# Nanobody variants against yeast Fol1

The target is the dihydropteroate synthase domain of Fol1 (UniProt P53848), a folate biosynthesis enzyme from yeast. The site combines a helical region, including Tyr-, Ile- and Asp-bearing turns, with a neighbouring strand and short loops.

Target sequence: TYIMAIFNATPDSFSDGGEHFADIESQLNDIIKLCKDALYLHESVIIDVGGCSTRPNSIQASEEEEIRRSIPLIKAIRESTELPQDKVILSIDTYRSNVAKEAIKVGVDIINDISGGLFDSNMFAVIAENPEICYILSHTRGDISTMNRLAHYENFALGDSIQQEFVHNTDIQQLDDLKDKTVLIRNVGQEIGERYIKAIDNGVKRWQILIDPGLGFAKTWKQNLQIIRHIPILKNYSFTMNSNNSQVYVNLRNMPVLLGPSRKKFIGHITKDVDAKQRDFATGAVVASCIGFGSDMVRVHDVKNCSKSIK

Starting nanobody: EVKLVESGGGLVQPGGSLRLSCAASGFTFSSYAMGWYRQTPGKQRDLVADITSGGSTKYGDSVKGRFTISRDNTKNTVYLQMNSLKPEDTAVYYCARVETRDSYYRFNWGQGTQVTVSS

Co-folded model of the target and the binder:
Amino acid sequence: TYIMAIFNATPDSFSDGGEHFADIESQLNDIIKLCKDALYLHESVIIDVGGCSTRPNSIQASEEEEIRRSIPLIKAIRESTELPQDKVILSIDTYRSNVAKEAIKVGVDIINDISGGLFDSNMFAVIAENPEICYILSHTRGDISTMNRLAHYENFALGDSIQQEFVHNTDIQQLDDLKDKTVLIRNVGQEIGERYIKAIDNGVKRWQILIDPGLGFAKTWKQNLQIIRHIPILKNYSFTMNSNNSQVYVNLRNMPVLLGPSRKKFIGHITKDVDAKQRDFATGAVVASCIGFGSDMVRVHDVKNCSKSIK
Amino acid sequence: EVKLVESGGGLVQPGGSLRLSCAASGFTFSSYAMGWYRQTPGKQRDLVADITSGGSTKYGDSVKGRFTISRDNTKNTVYLQMNSLKPEDTAVYYCARVETRDSYYRFNWGQGTQVTVSS
Repeated sequence: TYIMAIFNATPDSFSDGGEHFADIESQLNDIIKLCKDALYLHESVIIDVGGCSTRPNSIQASEEEEIRRSIPLIKAIRESTELPQDKVILSIDTYRSNVAKEAIKVGVDIINDISGGLFDSNMFAVIAENPEICYILSHTRGDISTMNRLAHYENFALGDSIQQEFVHNTDIQQLDDLKDKTVLIRNVGQEIGERYIKAIDNGVKRWQILIDPGLGFAKTWKQNLQIIRHIPILKNYSFTMNSNNSQVYVNLRNMPVLLGPSRKKFIGHITKDVDAKQRDFATGAVVASCIGFGSDMVRVHDVKNCSKSIK
Repeated sequence: EVKLVESGGGLVQPGGSLRLSCAASGFTFSSYAMGWYRQTPGKQRDLVADITSGGSTKYGDSVKGRFTISRDNTKNTVYLQMNSLKPEDTAVYYCARVETRDSYYRFNWGQGTQVTVSS
């Protein structure tokens, strides 16, 4: 299992003057330390740089400001002689295709797009033009300002993979119960699959894509727990869409899965405890559960403490 | 826009022959696999025959040896020669363009042509 370490190049508030976050040397030193700590425990590390907050209802930095915050930092990391470049993988957290283009020019490896291409129709073209780039296709609904209101998921027919699992001994009541219990993960799988189709139609290759069910994006805290528990269903999910003269089948089997369980509110609901020591243990327990249910990559803030849970 | 138009269906006696044609437009015909499927009321469409862009063919077990699929890339047309017809061959026959990828496939269907085998 790979560890993706979050590095925010954004000011969350201006109470501390805000401008000290523009110091590339200081940010680079922090990242070098983070990488060295992680590489003591792991064979490689992924650093996910973000220049624009994607938290629900957050104010979005302009494209120009996102570039200014993130691109010079990525370049500095790639040019550093203090890092084993073959063991440090760089990701940029952006939903803007022009930011992705600039990041690719300076040596990024991964585009981490929380919108799954919904926010920028040019994103897939950029990924397709760069076959060496990995793309994380993430699930959300709506946009940053509206997604909290879109966490109601309607029931529908079972997907092909689920029906095949129960073809021999399934009664109607057992199938109805399964439909009710899997509503969320089936919606997420279908919506990811629909965006996957758009990516492939634009020239993106399957081997470029990792999928992310989007913990905390258009989901309640209870829904986040359901997604984690149901990762095996997502990892095996397939479905068929029919229209007049067209039939389209999608199979998400064996695609790598990323989970980012590091939302504080979500973990706080689980523990009901504000003790810093208990928060450290609860975070580790959630990460261990993500790995146990089959996550191929976990996105975390505290690499050192989360690495203890992986062992 | 993908358009597939079947022709050549009709009524024929057992032991007879028919030749179905499917005229294709709206795409680069020579780059795609094509197929013939058939359907009786209340059942799913069954593979009759398919042919890859490179000319390799595959047949359903019940028609092997009696039916032959072929394509003419200069006329953008796929054919199904049906010999030694039996009453159980009665169905609506559909032409299909088939696009297959590792995790994703798409069928585009024609409107169908009726074949009826009866005395």

Numbering runs sequentially along each chain, not by an antibody scheme. All structures and outcomes here come from computational predictions of the interface, not from measurements. Each mutant is made from, and compared with, the working design, the best so far. Every replacement lies in the nanobody's third binding loop, CDR3. The starting design has no reliably modelled position on the target.

## Asn108→Tyr

What does an aromatic ring do at binder position 108?

Result: Predicted affinity is about the same. Neither version docks convincingly, so there are no contacts to compare, and the start remains the working design.

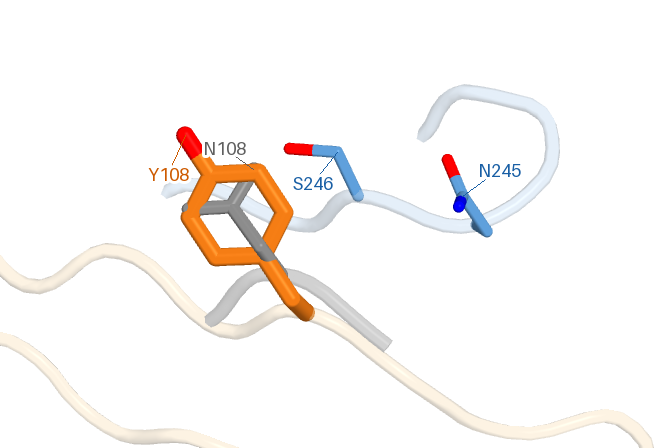
Asn108→Tyr near target Asn245 and Ser246, with the old side chain gray, the new one orange and target residues blue. Dashes in these pictures mark polar contacts in a single prediction; the text goes by what most predictions agree on, which may be fewer bonds.

## Asp102→Glu

What happens when the acid at binder position 102 grows by one carbon?

Result: The mutant is expected to be a stronger binder and becomes the working design. A credible complex now forms: binder Glu102 hydrogen-bonds through its backbone to target Tyr196, lies against target Lys205 and Arg206, and bonds to the latter's backbone. The extra reach probably makes that last bond possible.

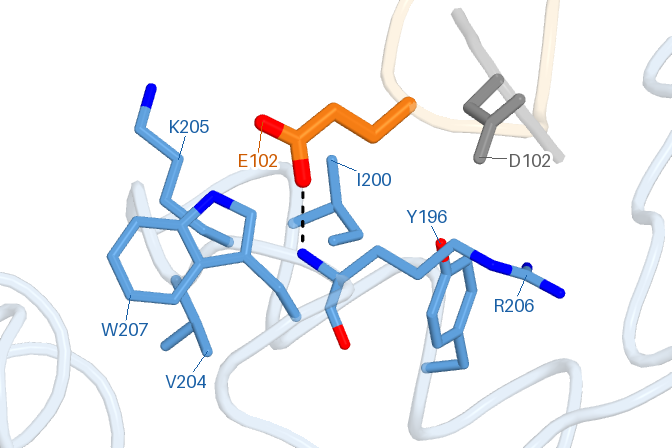
Asp102→Glu beside target Tyr196, Lys205 and Arg206.

## Ser103→Gln

How does a longer polar side chain fare at binder position 103?

Result: Predicted affinity is lower, so serine stays. Binder Ser103 hydrogen-bonds to target Arg206 and pairs backbones with target Asn251, resting against both. With glutamine the binder's placement becomes uncertain, which suggests that space here is tight.

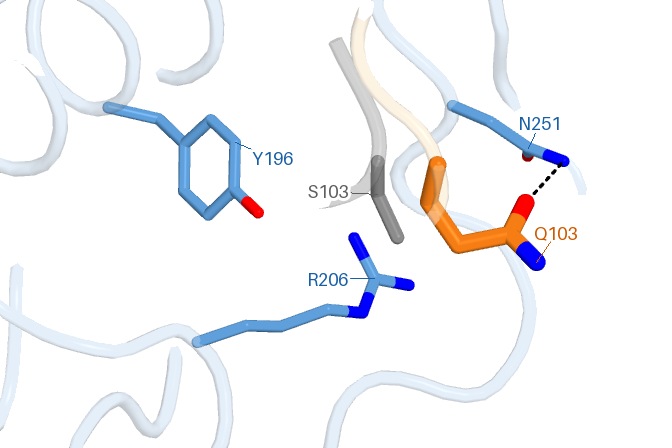
Ser103→Gln with target Tyr196, Arg206 and Asn251.

## Tyr104→His

What follows from a smaller, more polar ring at binder position 104?

Result: The replacement is predicted to destabilize the complex greatly and is dropped. Binder Tyr104 sits on target Ile197, Ile200, Val248 and Val250 and hydrogen-bonds to target Asp201. Histidine gives no dependable docking, perhaps because it suits this hydrophobic patch poorly.

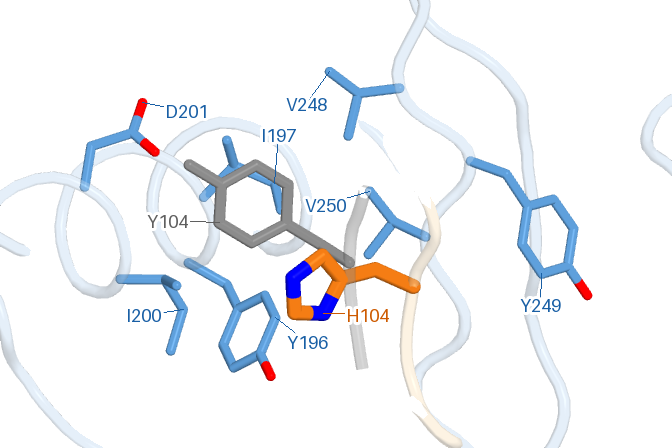
Tyr104→His among target Ile197, Ile200, Asp201, Val248 and Val250.

## Ser103→Gly/Asn108→Tyr

What if binder position 103 loses its side chain while 108 gains a ring?

Result: Predicted affinity is much higher, and both replacements are carried forward. Binder Gly103 gives up serine's contacts with target Arg206 but keeps the backbone bond to target Asn251. Binder Tyr108 rests on target Ser246, which asparagine only grazed, and the backbone of binder framework residue Val2 gains a hydrogen bond to target Asn245. Glycine may ease the loop's turn while tyrosine adds packing, but their shares cannot be separated.

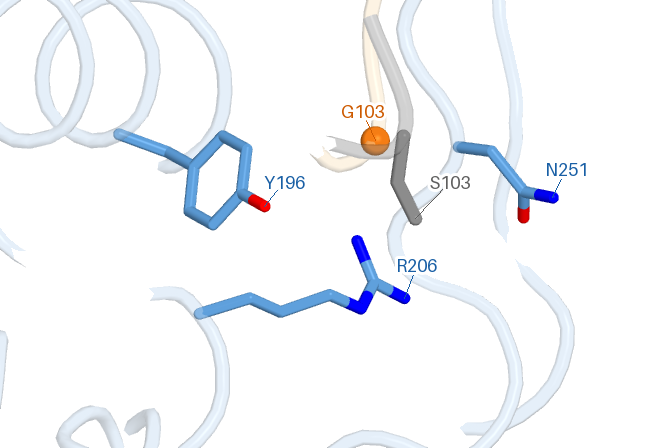
Ser103→Gly with target Tyr196, Arg206 and Asn251.

## Tyr104→Val/Phe107→Thr

How do small branched residues compare with the binder's rings at 104 and 107?

Result: Expected binding hardly changes, and the working design stands. Binder Val104 keeps contact with target Ile197 and Ile200 and adds Tyr196, but loses Val250 and the bond to Asp201. Binder Thr107 preserves the backbone bond to target Gln247. Hydrophobic cover at 104 may matter more than the hydroxyl, although contacts also shift elsewhere.

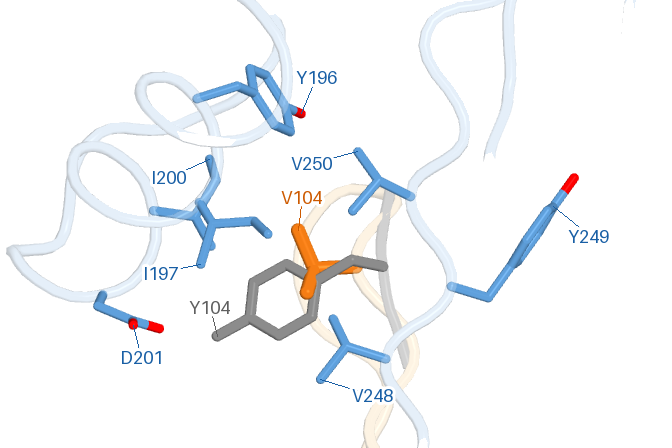
Tyr104→Val beside target Tyr196, Ile197, Ile200 and Asp201.

## Tyr104→Gln/Tyr108→Asn

What happens when amides replace these two binder tyrosines?

Result: This mutant is expected to be a far weaker binder and is set aside. It has no trustworthy placement, whereas the tyrosines cover the target's hydrophobic patch and Ser246. A polar residue at 104 is a plausible cause, as with histidine, but the change at 108 may contribute.

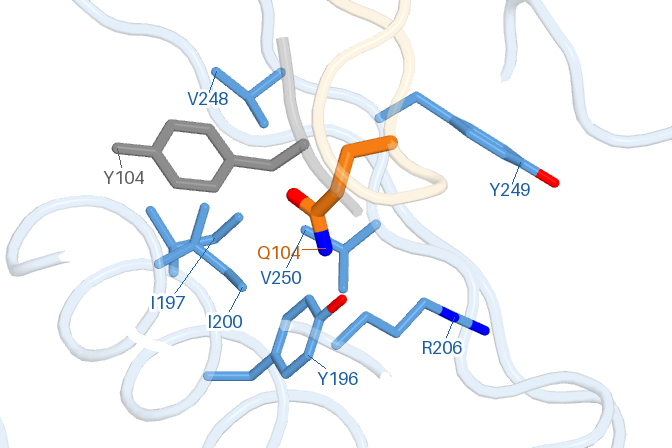
Tyr104→Gln among target Ile197, Ile200, Val248 and Val250.

## Arg106→Met/Tyr108→Thr

How does the binder fare with methionine at 106 and threonine at 108?

Result: The pair is predicted to destabilize the complex and is not kept. Binder Met106 touches target Val248 as arginine does, but binder Thr108 only skims target Asn245 and Ser246. The bond from binder Val2 also disappears. New packing by binder Phe107 and Trp109 apparently fails to compensate.

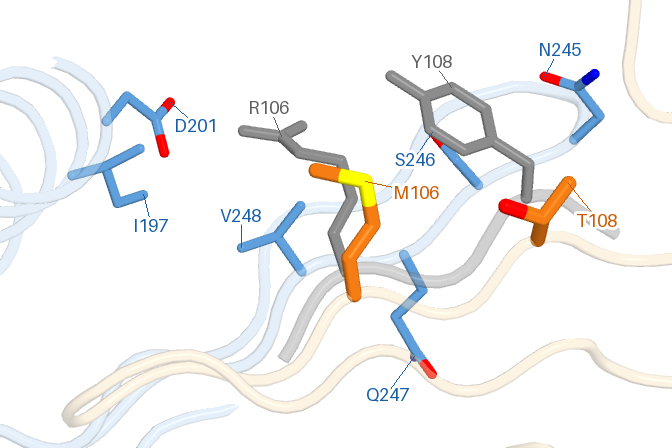
Arg106→Met/Tyr108→Thr near target Asn245, Ser246 and Val248.

## Gly103→Arg/Tyr108→Asn

What comes of a long, charged residue at binder position 103, with asparagine at 108?

Result: Predicted affinity is far lower, so neither replacement stays. The working design's contacts with target Asn251 and Ser246 give way to an uncertain arrangement. Arginine may crowd the turn, as glutamine seems to, though the loss of tyrosine confounds that reading.

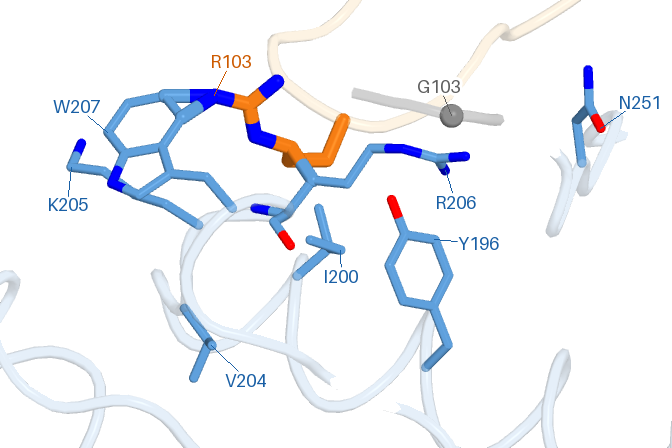
Gly103→Arg beside target Tyr196, Arg206, Trp207 and Asn251.

## Arg106→Val/Tyr108→Thr

What if threonine at binder position 108 is paired with valine at 106?

Result: Predicted affinity is essentially level, leaving the working design in place. Binder Val106 contacts target Val248, Thr108 again makes only glancing contact, and the backbone of binder Phe107 gains a hydrogen bond to target Ser246. This mutant differs from the methionine version only at 106, so valine appears to fit better, perhaps because β-branched residues favor an extended backbone.

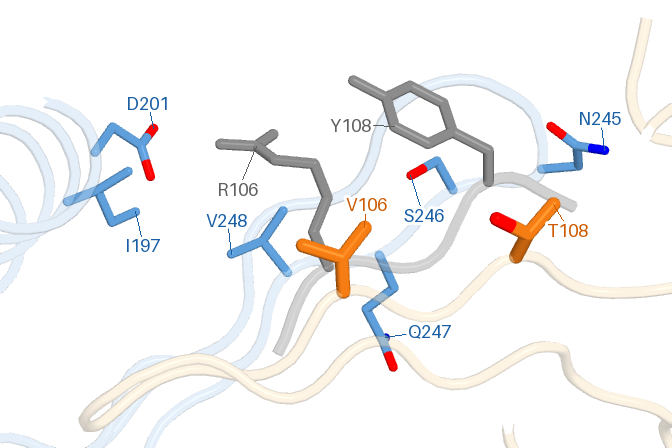
Arg106→Val/Tyr108→Thr near target Ser246, Gln247 and Val248.

## Tyr105→Trp/Arg106→Ile

What do a larger ring at binder position 105 and isoleucine at 106 do together?

Result: They are predicted to stabilize the complex, and both join the working design. Local contacts persist: binder Trp105 lies against target Tyr249 and pairs with its backbone, while binder Ile106 meets target Val248. Binder Glu102 trades packing on target Arg206 for Ile200 and gains a salt bridge to target Lys205. The loop may seat better overall, but neither replacement can be credited alone.

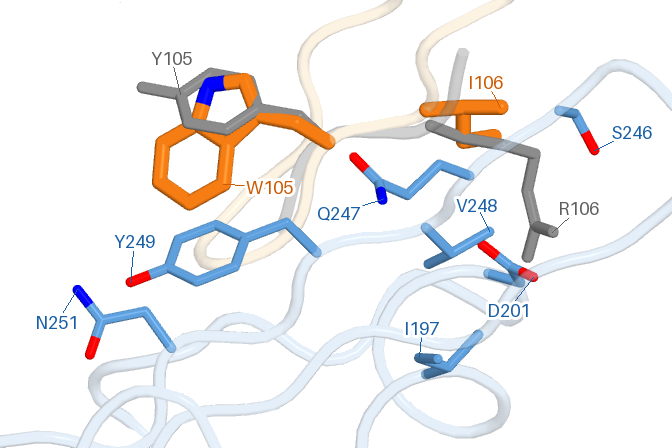
Tyr105→Trp/Arg106→Ile beside target Val248 and Tyr249.

## Glu102→Gln

What is the effect of removing the charge at binder position 102?

Result: The mutant is expected to bind about equally well, and glutamate stays. Binder Gln102 loses the salt bridge but retains the hydrogen bonds to target Tyr196 and Arg206. Length and hydrogen bonding seem more important than charge, though new contacts from binder Gln44 to target Glu165 and Phe166 may offset a loss.

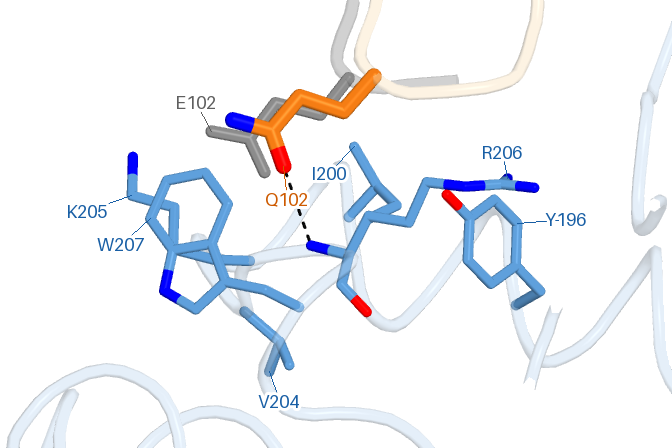
Glu102→Gln with target Tyr196, Ile200, Lys205 and Arg206.

## Trp105→Ile

How does an aliphatic side chain compare with the ring at binder position 105?

Result: The predicted stability of the complex is much the same, so tryptophan remains. Isoleucine keeps both the packing and the backbone bond with target Tyr249, suggesting that a ring is optional. Binder Glu102 loses its salt bridge, while binder Arg101 forms one with target Asp201.

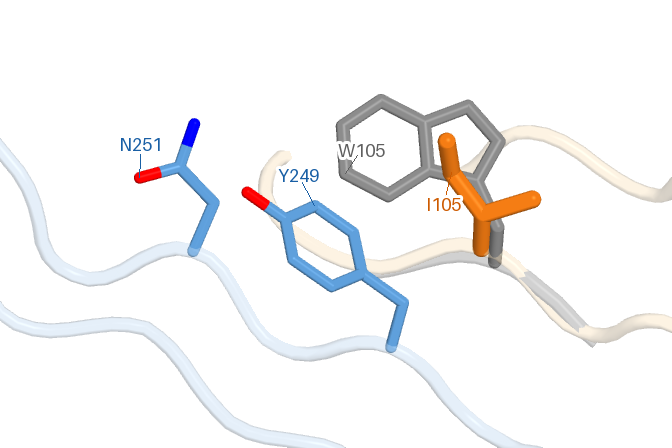
Trp105→Ile beside target Tyr249 and Asn251.

## Glu102→Trp/Tyr104→Val

What happens with a large ring at binder position 102 and valine at 104?

Result: A much weaker binder is expected, and the working design is retained. The model no longer places the binder reliably, so the bonds to target Tyr196, Asp201, Lys205 and Arg206 cannot be traced. Valine at 104 is tolerated in an earlier pairing, which points toward tryptophan's bulk without isolating it.

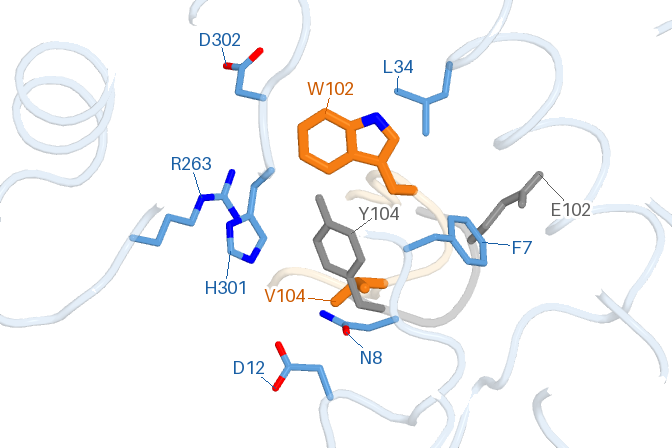
Glu102→Trp/Tyr104→Val, with the old binder laid onto the new pose, near target Phe7, Asn8, Arg263 and His301.

## What this target wants from a binder

The best design overall is the Tyr105→Trp/Arg106→Ile mutant, which also carries Asp102→Glu/Ser103→Gly/Asn108→Tyr. Its predicted affinity is far higher than the start's, and its interface is modelled with moderate confidence.

Final sequence: EVKLVESGGGLVQPGGSLRLSCAASGFTFSSYAMGWYRQTPGKQRDLVADITSGGSTKYGDSVKGRFTISRDNTKNTVYLQMNSLKPEDTAVYYCARVETREGYWIFYWGQGTQVTVSS

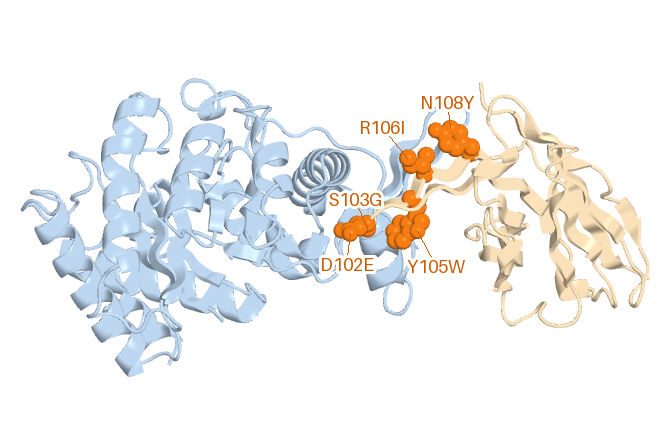
The final complex, with the target pale blue, the binder pale orange and side chains that differ from the start as orange spheres.

The predictions favor a CDR3 that runs along the target's strand, with binder positions 103, 105 and 107 bonding backbone to backbone with target Asn251, Tyr249 and Gln247. Side chains at 105 and 107 appear to have some latitude.

At binder position 102 they favor glutamate or glutamine, long enough to reach the backbone of target Arg206, followed by a very small residue at 103. Binder position 104 suits tyrosine, or possibly valine, over target Ile197 and Ile200. The best combination also places a branched hydrophobic residue at 106 against target Val248 and tyrosine at 108 against target Asn245 and Ser246.

The predictions argue against aspartate at binder position 102, long side chains at 103 and histidine at 104. Tryptophan at 102 and glutamine at 104 also look best avoided, although each appears only alongside another replacement.